# Editing a minibinder against molybdopterin adenylyltransferase

How can a small protein grip a surface that mixes exposed backbone, hydrocarbon and charge? This site on molybdopterin adenylyltransferase offers a strand edge rich in isoleucine, a helix running into a glycine-containing loop, and both acidic and basic side chains. Covering its polar groups displaces water, a cost that new contacts must repay. All structures and binding effects described here are computed, not measured.

Target sequence: MIKIAVVTISDSASRGQRESTSDKVIAEMVKNIGSVESQIIIPDELDTIVECLQKLADENFMDIILTTGGTGLSPRDVTPEATYKVIDREIIGIPEKMRIETSKYSPNAILSRAVAGTRKDTLIINLPGSPKAVKECLGTILPVLVHTVDVIKGRVVRCGG

Starting binder: MVKIKLAFDPKKKRYVPINVRDKDGNPKTFFLRKFEEKDQEELEEIAENLVKRGYTIEGVELE

Folding the sequences together gives this model.
């Protein structure tokens, strides 16, 4: 069973000042792929994001960590920087595909600074903050998530493509 | 009325994370940030906001 964590990164949601719905969208979309073991809401603080991702990967042994929020150009948007500090290898194609496909719906998609990569056996993917953008981005990559985890764990000797 | 109680850990000198359930019963965790005793008013405000939005706080009472 693939273990999935969903991490919401939002100052206002972490203070209870705003309801978070993007995490519900993510959980529903991945329910047939794996078990959502953890749903966490944290502020846009670099060290907090790094510690959260490290714990989920290193101590809780998550197979997939999906973050939502903090990938734009605001001064408070630091999710990509936190993710770079955590991953061993970057997977450039995942955020590229998400930007290409979602640019069909919004010209602002190219402003996303989302990152994807691996930390040991854990796949980490940044998703945008809004529920609509999450549905568009995650829907684009959803078909390959299981195969990606299998490749990371060394269960597949050939990678497609 | 549900009262939210924040547990202070004297060894770590911080409050522990608050575990909640949303209206649909899904578990969520808040407060991964280390909070010190001086932050108690901020934590109480956050916990009260969560209750107002319909979260159920598990195993913690605010007094």
């Amino acid at each position: 069973m693939i273990k999935i964590a969903v991490v919401t990164i939002s100052d206002s949601a972490s203070r209870g000042q705003r309801e978070s719905t993007s995490d519900k969208v993510i959980a529903e979309m991945v329910k047939n792929i794996g078990s959502v073991e953890s749903q966490i809401i944290i502020p846009d603080e670099l060290d907090t994001i790094v510690e959260c991702l490290q714990k989920l990967a290193d101590e809780n042994f998550m197979d997939i960590i999906l973050t939502t929020g903090g990938t734009g150009l605001s001064p408070r948007d630091v999710t990509p920087e936190a993710t770079y500090k955590v991953i061993d290898r970057e997977i450039i194609g995942i955020p590229e595909k998400m930007r290409i496909e979602t640019s069909k719906y919004s010209p602002n998609a190219i402003l996303s600074r989302a990152v994807a990569g691996t930390r040991k056996d854990t796949l980490i993917i940044n998703l945008p903050g809004s529920p609509k953008a999450v549905k568009e981005c995650l829907g684009t990559i959803l078909p390959v998530l299981v195969h990606t985890v299998d490749v990371i764990k060394g269960r597949v000797v050939r990678c497609g493509g | 009325m549900v009262k939210i109680k924040l547990a202070f850990d004297p060894k770590k000198k911080r409050y522990v994370p608050i575990n909640v359930r949303d209206k649909d019963g899904n578990p969520k965790t808040f407060f991964l940030r280390k909070f010190e005793e001086k932050d108690q008013e901020e934590l109480e405000e956050i916990a009260e906001n969560l209750v107002k939005r319909g979260y159920t706080i598990e195993g913690v009472e605010l007094e």

The binder's second strand pairs with the target's strand through backbone hydrogen bonds to Q39 and I41, while its helix lies along target residues R15 to R18. Each variant is compared with the reference, the best design so far, which is initially this starting binder.

## D22Y + F30L

Binder D22, in the first strand, grazes target K24, and F30, in the second, rests against target S14 and I41. The pair of edits is predicted to weaken binding. The variant cannot be placed on the target with confidence, so its contacts are unknown. Leucine may cover less surface than the ring, but the lost acid could equally be responsible.

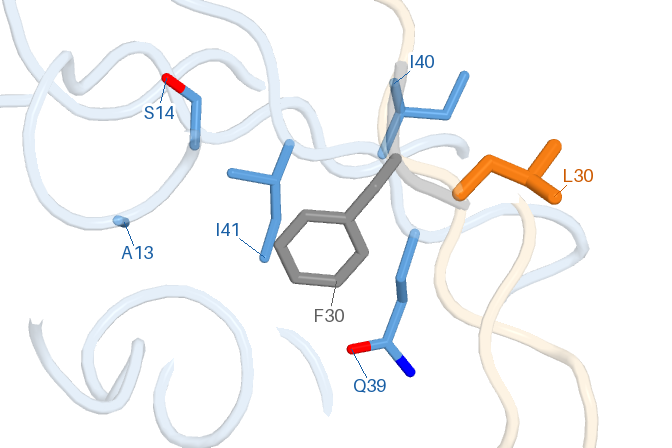
F30L near target S14 and I41, with the old side chain gray, the new one orange and target residues blue. In every panel, a dashed line is a polar contact in that particular model; the description keeps to bonds found in a majority of the models.

## N26Y + F30M

Both edits fall in the binder's second strand, where N26 brushes target Q39 and F30 meets target S14 and I41. Computed binding stays about level, and the reference stands. Y26 leans on target K24, while M30 keeps the phenylalanine's partners. A flexible nonpolar chain can apparently stand in for the ring, although the two edits might offset each other.

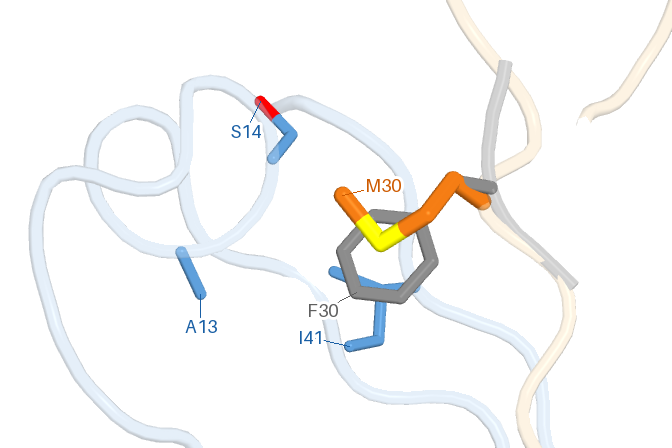
F30M beside target A13, S14 and I41.

## N26V

Binder N26, with its marginal contact to target Q39, now becomes valine. The modelled interface improves, and this variant becomes the reference. V26 is just as peripheral, so contacts do not explain the gain. Valine favors strand conformations more than asparagine does and may steady the pairing strand.

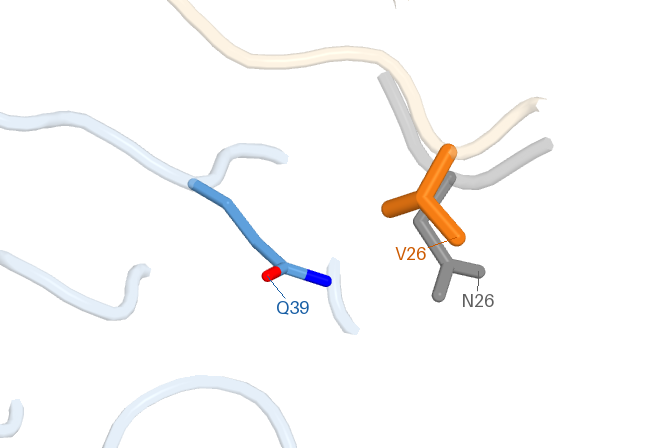
N26V near target Q39.

## R53L

R53, on the binder's helix, hydrogen-bonds to the backbone of target G16 and Q17 and lies against R18. The leucine variant is a better predicted binder, and the edit is carried forward. L53 gives up those hydrogen bonds and nestles against target G16 and R18. Glycine leaves room for a close approach, and leucine can probably cover it and the arginine's hydrocarbon stem without bringing like charges together.

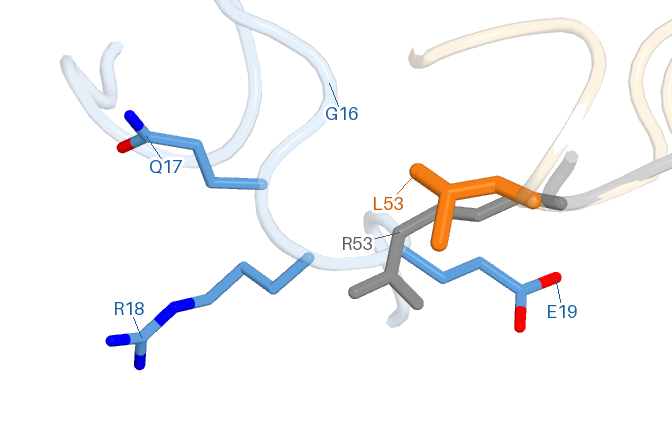
R53L against the target loop from G16 to E19.

## D22S + P27L + L32E + Y55G

All of these binder residues make only glancing contacts: D22 with target K24, P27 with Q39, L32 with S14, and Y55 with E19 and S20. Computed binding goes down sharply, so the edits are dropped. No reliable bound arrangement emerges. Removing a proline and adding a glycine could loosen the fold, but no single edit can be blamed.

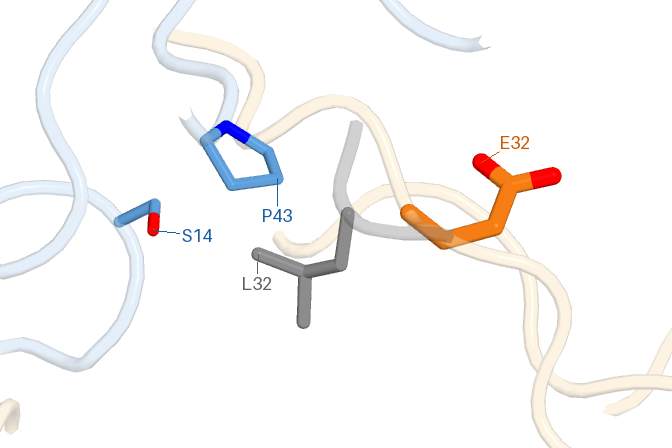
L32E near target S14 and P43.

## L32Y

Binder L32, at the end of the second strand, just reaches target S14. With tyrosine there, the design is predicted to bind worse. Y32 holds no lasting contact with the target, which suggests that the larger ring finds no seat in this setting.

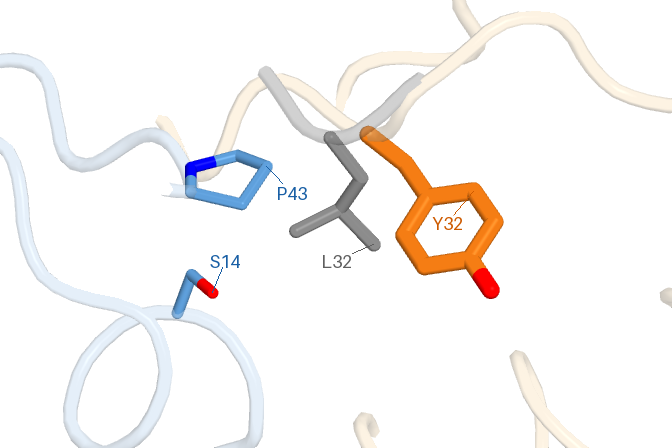
L32Y near target S14 and P43.

## L53Q

Binder L53 covers target G16 and R18. On changing it to glutamine, the modelled interface deteriorates markedly, and leucine stays. Q53 hydrogen-bonds to the backbone of target G16 and touches G16 and E19, but leaves R18. Both arginine and glutamine bond to this loop and both trail leucine, so nonpolar cover seems to matter more here than a hydrogen bond.

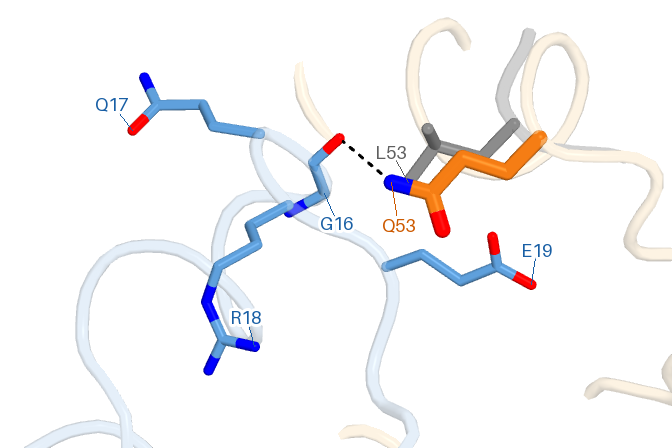
L53Q beside target G16, Q17, R18 and E19.

## Y15K + F31I

Y15, in the binder's first strand, lies against target T48 and E51. Binder F31 pairs its backbone with target I41 and sets its ring against I42 and C52. This variant is a much poorer predicted binder and is set aside. Its position on the target is uncertain. Losing neighboring aromatic rings together may remove too much packing, though their separate effects are unknown.

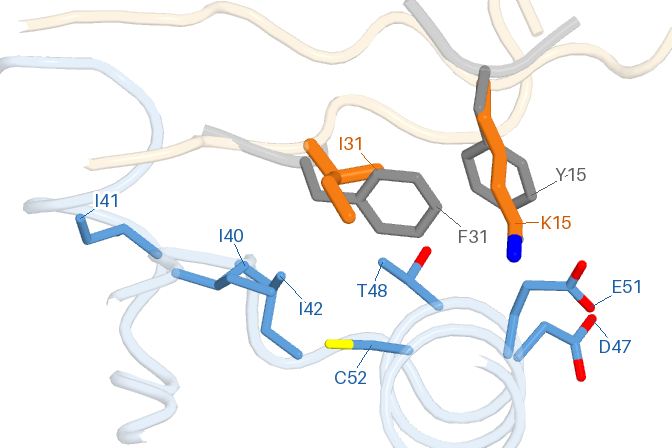
F31I and Y15K laid onto the earlier design's pose, near target I40 to I42, D47, T48, E51 and C52.

## L32Y + E41D

Binder L32 skims target S14, while E41, on the binder's helix, has no regular partner on the target. Computed binding goes down. Neither new side chain engages the target, and the result resembles L32Y alone, so shortening the acid offers no evident rescue.

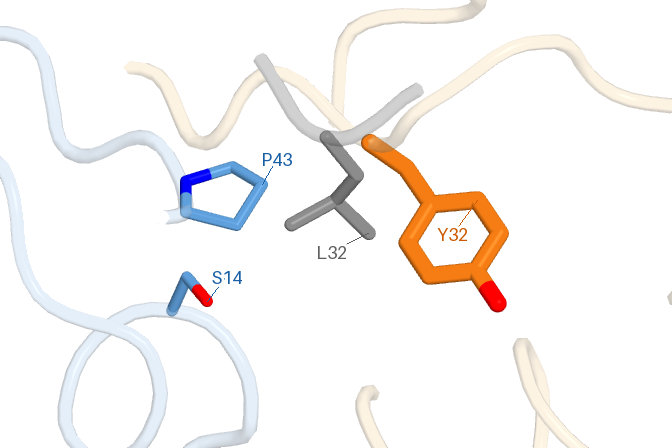
L32Y with target S14 and P43.

## P27K

Binder P27 sits in the second strand, at the fringe of target Q39. Lysine in its place is predicted to weaken binding. K27 keeps the same faint contact, leaving the loss unexplained, although proline's rigidity may help shape this stretch.

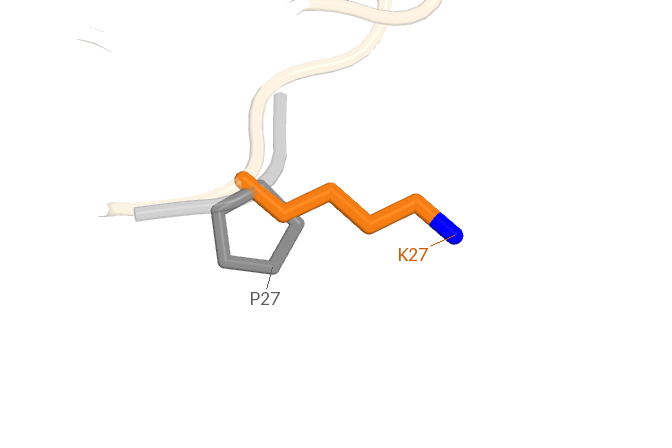
P27K, with no target residue close enough to draw.

## P17F + P27K + F31I + L32Y

Binder P17, in the first strand, makes no persistent target contact, while P27 and L32 graze target Q39 and S14, respectively. Binder F31 bonds through its backbone to target I41 and touches I42 and C52. The combination is predicted to bind better, and all four edits enter the reference.

I31 keeps the backbone pairing and fits against target I40 and I42. Y32 now rests on target S14 and hydrogen-bonds to its backbone, and the unedited binder R33 gains a salt bridge with target D47. F17 stays off the target and K27 remains marginal. Since P27K and L32Y each fared worse alone, context evidently matters. Perhaps the strand settles differently and lets the tyrosine reach its partner, but no one edit can take the credit.

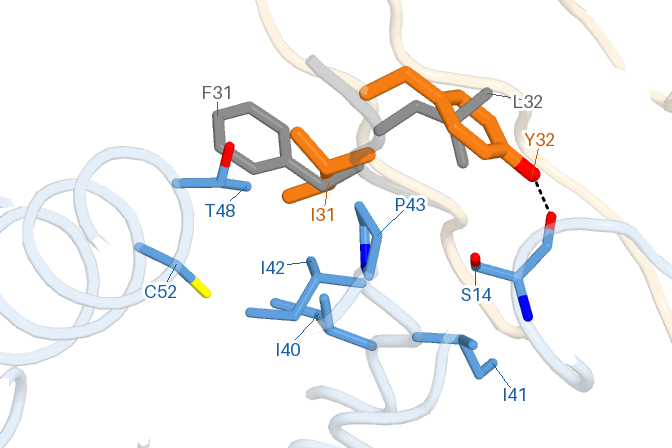
F31I and L32Y among target S14, I40 to P43, T48 and C52.

## E42D

E42, on the binder's helix, forms a salt bridge with target R15. Shortening it to aspartate leaves predicted binding essentially unchanged, and glutamate is retained. D42 makes the same bridge, probably because the long arginine can adjust its reach.

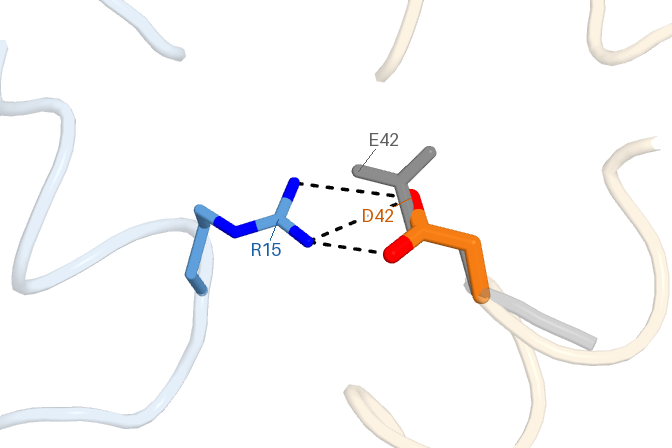
E42D beside target R15.

## Y15K + E42K

Binder Y15 touches target T48 and E51 and hydrogen-bonds to the latter, while binder E42 pairs with target R15. With lysines at both positions, the modelled interface improves, giving a new reference.

K15 lies along target E51 and forms a salt bridge with it, whereas K42 has no stable target contact. Binder R33 also settles against target T48, and binder K34 bridges to target D47. Positive charge around this acidic helix plausibly outweighs the lost bridge to target R15, though the edits are not separated. Y15K fared far worse alongside F31I in an earlier background, so any benefit appears to depend on its surroundings.

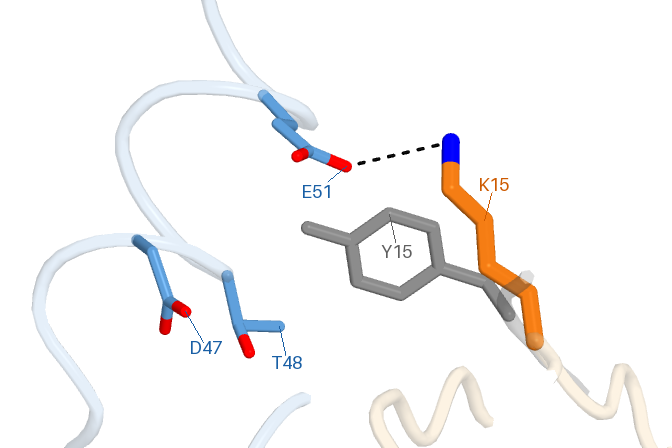
Y15K near target D47, T48 and E51.

## A7D + E63Q

Neither binder A7, in a loop, nor E63, at the end of the third strand, has a sustained target contact. Computed binding hardly moves, and the edits are not kept. D7 remains unengaged and Q63 brushes target K55. A salt bridge between binder K23 and target E19 disappears without evident cost.

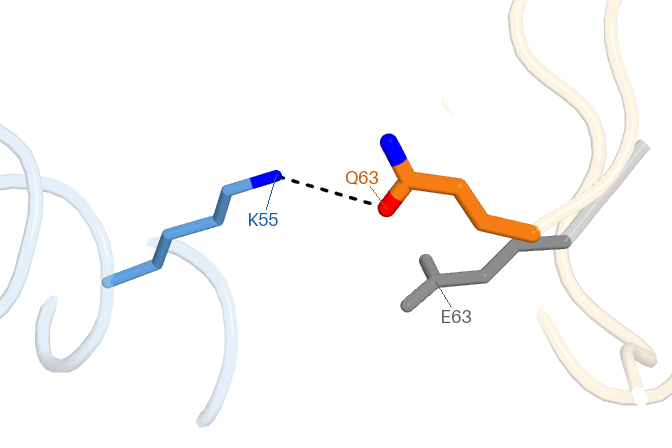
E63Q near target K55.

## E63Q

Here the binder's terminal E63, which lacks a target partner, is neutralized alone. The variant is a comparable predicted binder, so the reference holds. Q63 again grazes target K55, a contact presumably too slight to matter.

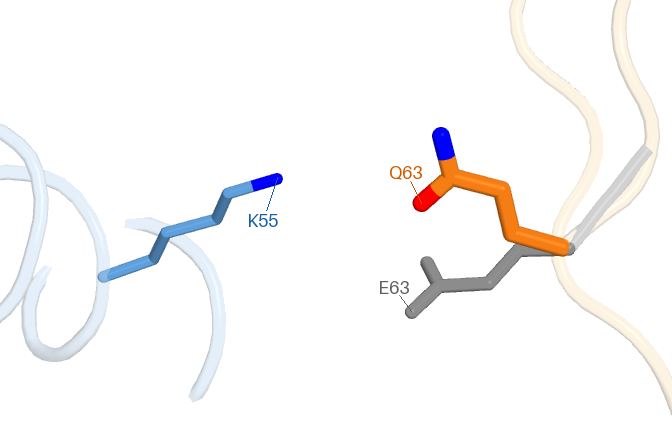
E63Q with target K55.

## Q40I

Q40, on the binder's helix, has no consistent contact with the target. Isoleucine there makes little difference to predicted binding and is not adopted. It too stays clear of the target, so its added hydrocarbon probably has nothing to cover. The bridge from binder K23 to target E19 is again lost, suggesting that it is dispensable.

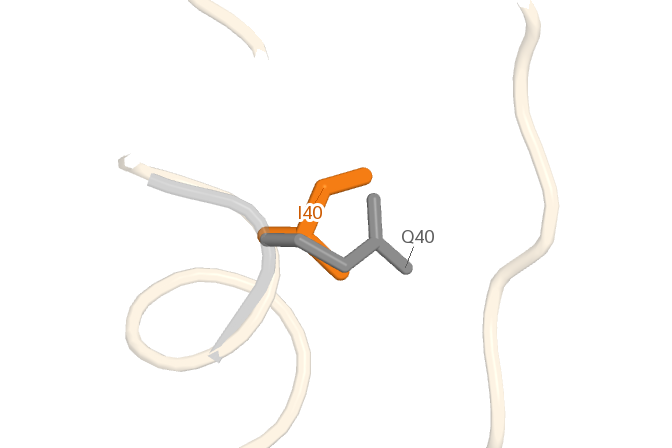
Q40I, with no target residue near enough to show.

## What the predictions favor

The best design is the Y15K + E42K variant, which also carries P17F, N26V, P27K, F31I, L32Y and R53L. It is predicted to bind far better than the starting binder, with a confidently modelled interface.

Final binder: MVKIKLAFDPKKKRKVFINVRDKDGVKKTFIYRKFEEKDQEKLEEIAENLVKLGYTIEGVELE

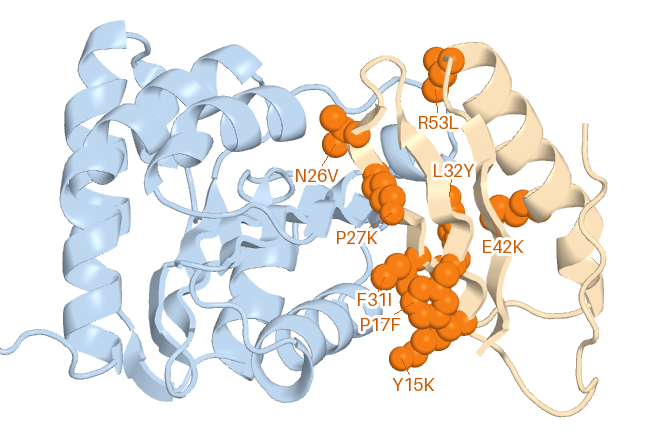
The final complex, with the target pale blue, the binder pale orange and side chains that differ from the start as orange spheres.

The predictions favor a binder built around strand pairing, with the backbone of binder T29 and I31 bonding to target Q39 and I41. Nonpolar side chains accompany it: phenylalanine or possibly methionine at binder position 30 against target S14 and I41, and isoleucine at 31 against target I40 and I42. Valine is preferred to asparagine at 26. Tyrosine at 32 reaches target S14, but only in combination with other edits.

Along the target's R15 to S20 stretch, the favored design supplies hydrocarbon from binder I46, L50 and especially L53, with hydrogen bonds from N49 and Y55. Binder K15, R33 and K34 meet the acidic target D47 and E51, while binder D24 and K28 pair with target K24 and D23, respectively. An acid facing target R15 appears optional.

The predictions argue against glutamine or arginine at binder position 53, and against introducing P27K or L32Y in isolation. The sets of edits that remove binder D22 also fare badly, though its own role is unresolved. Changes at outlying binder positions 7, 40 and 63 offer no computed gain.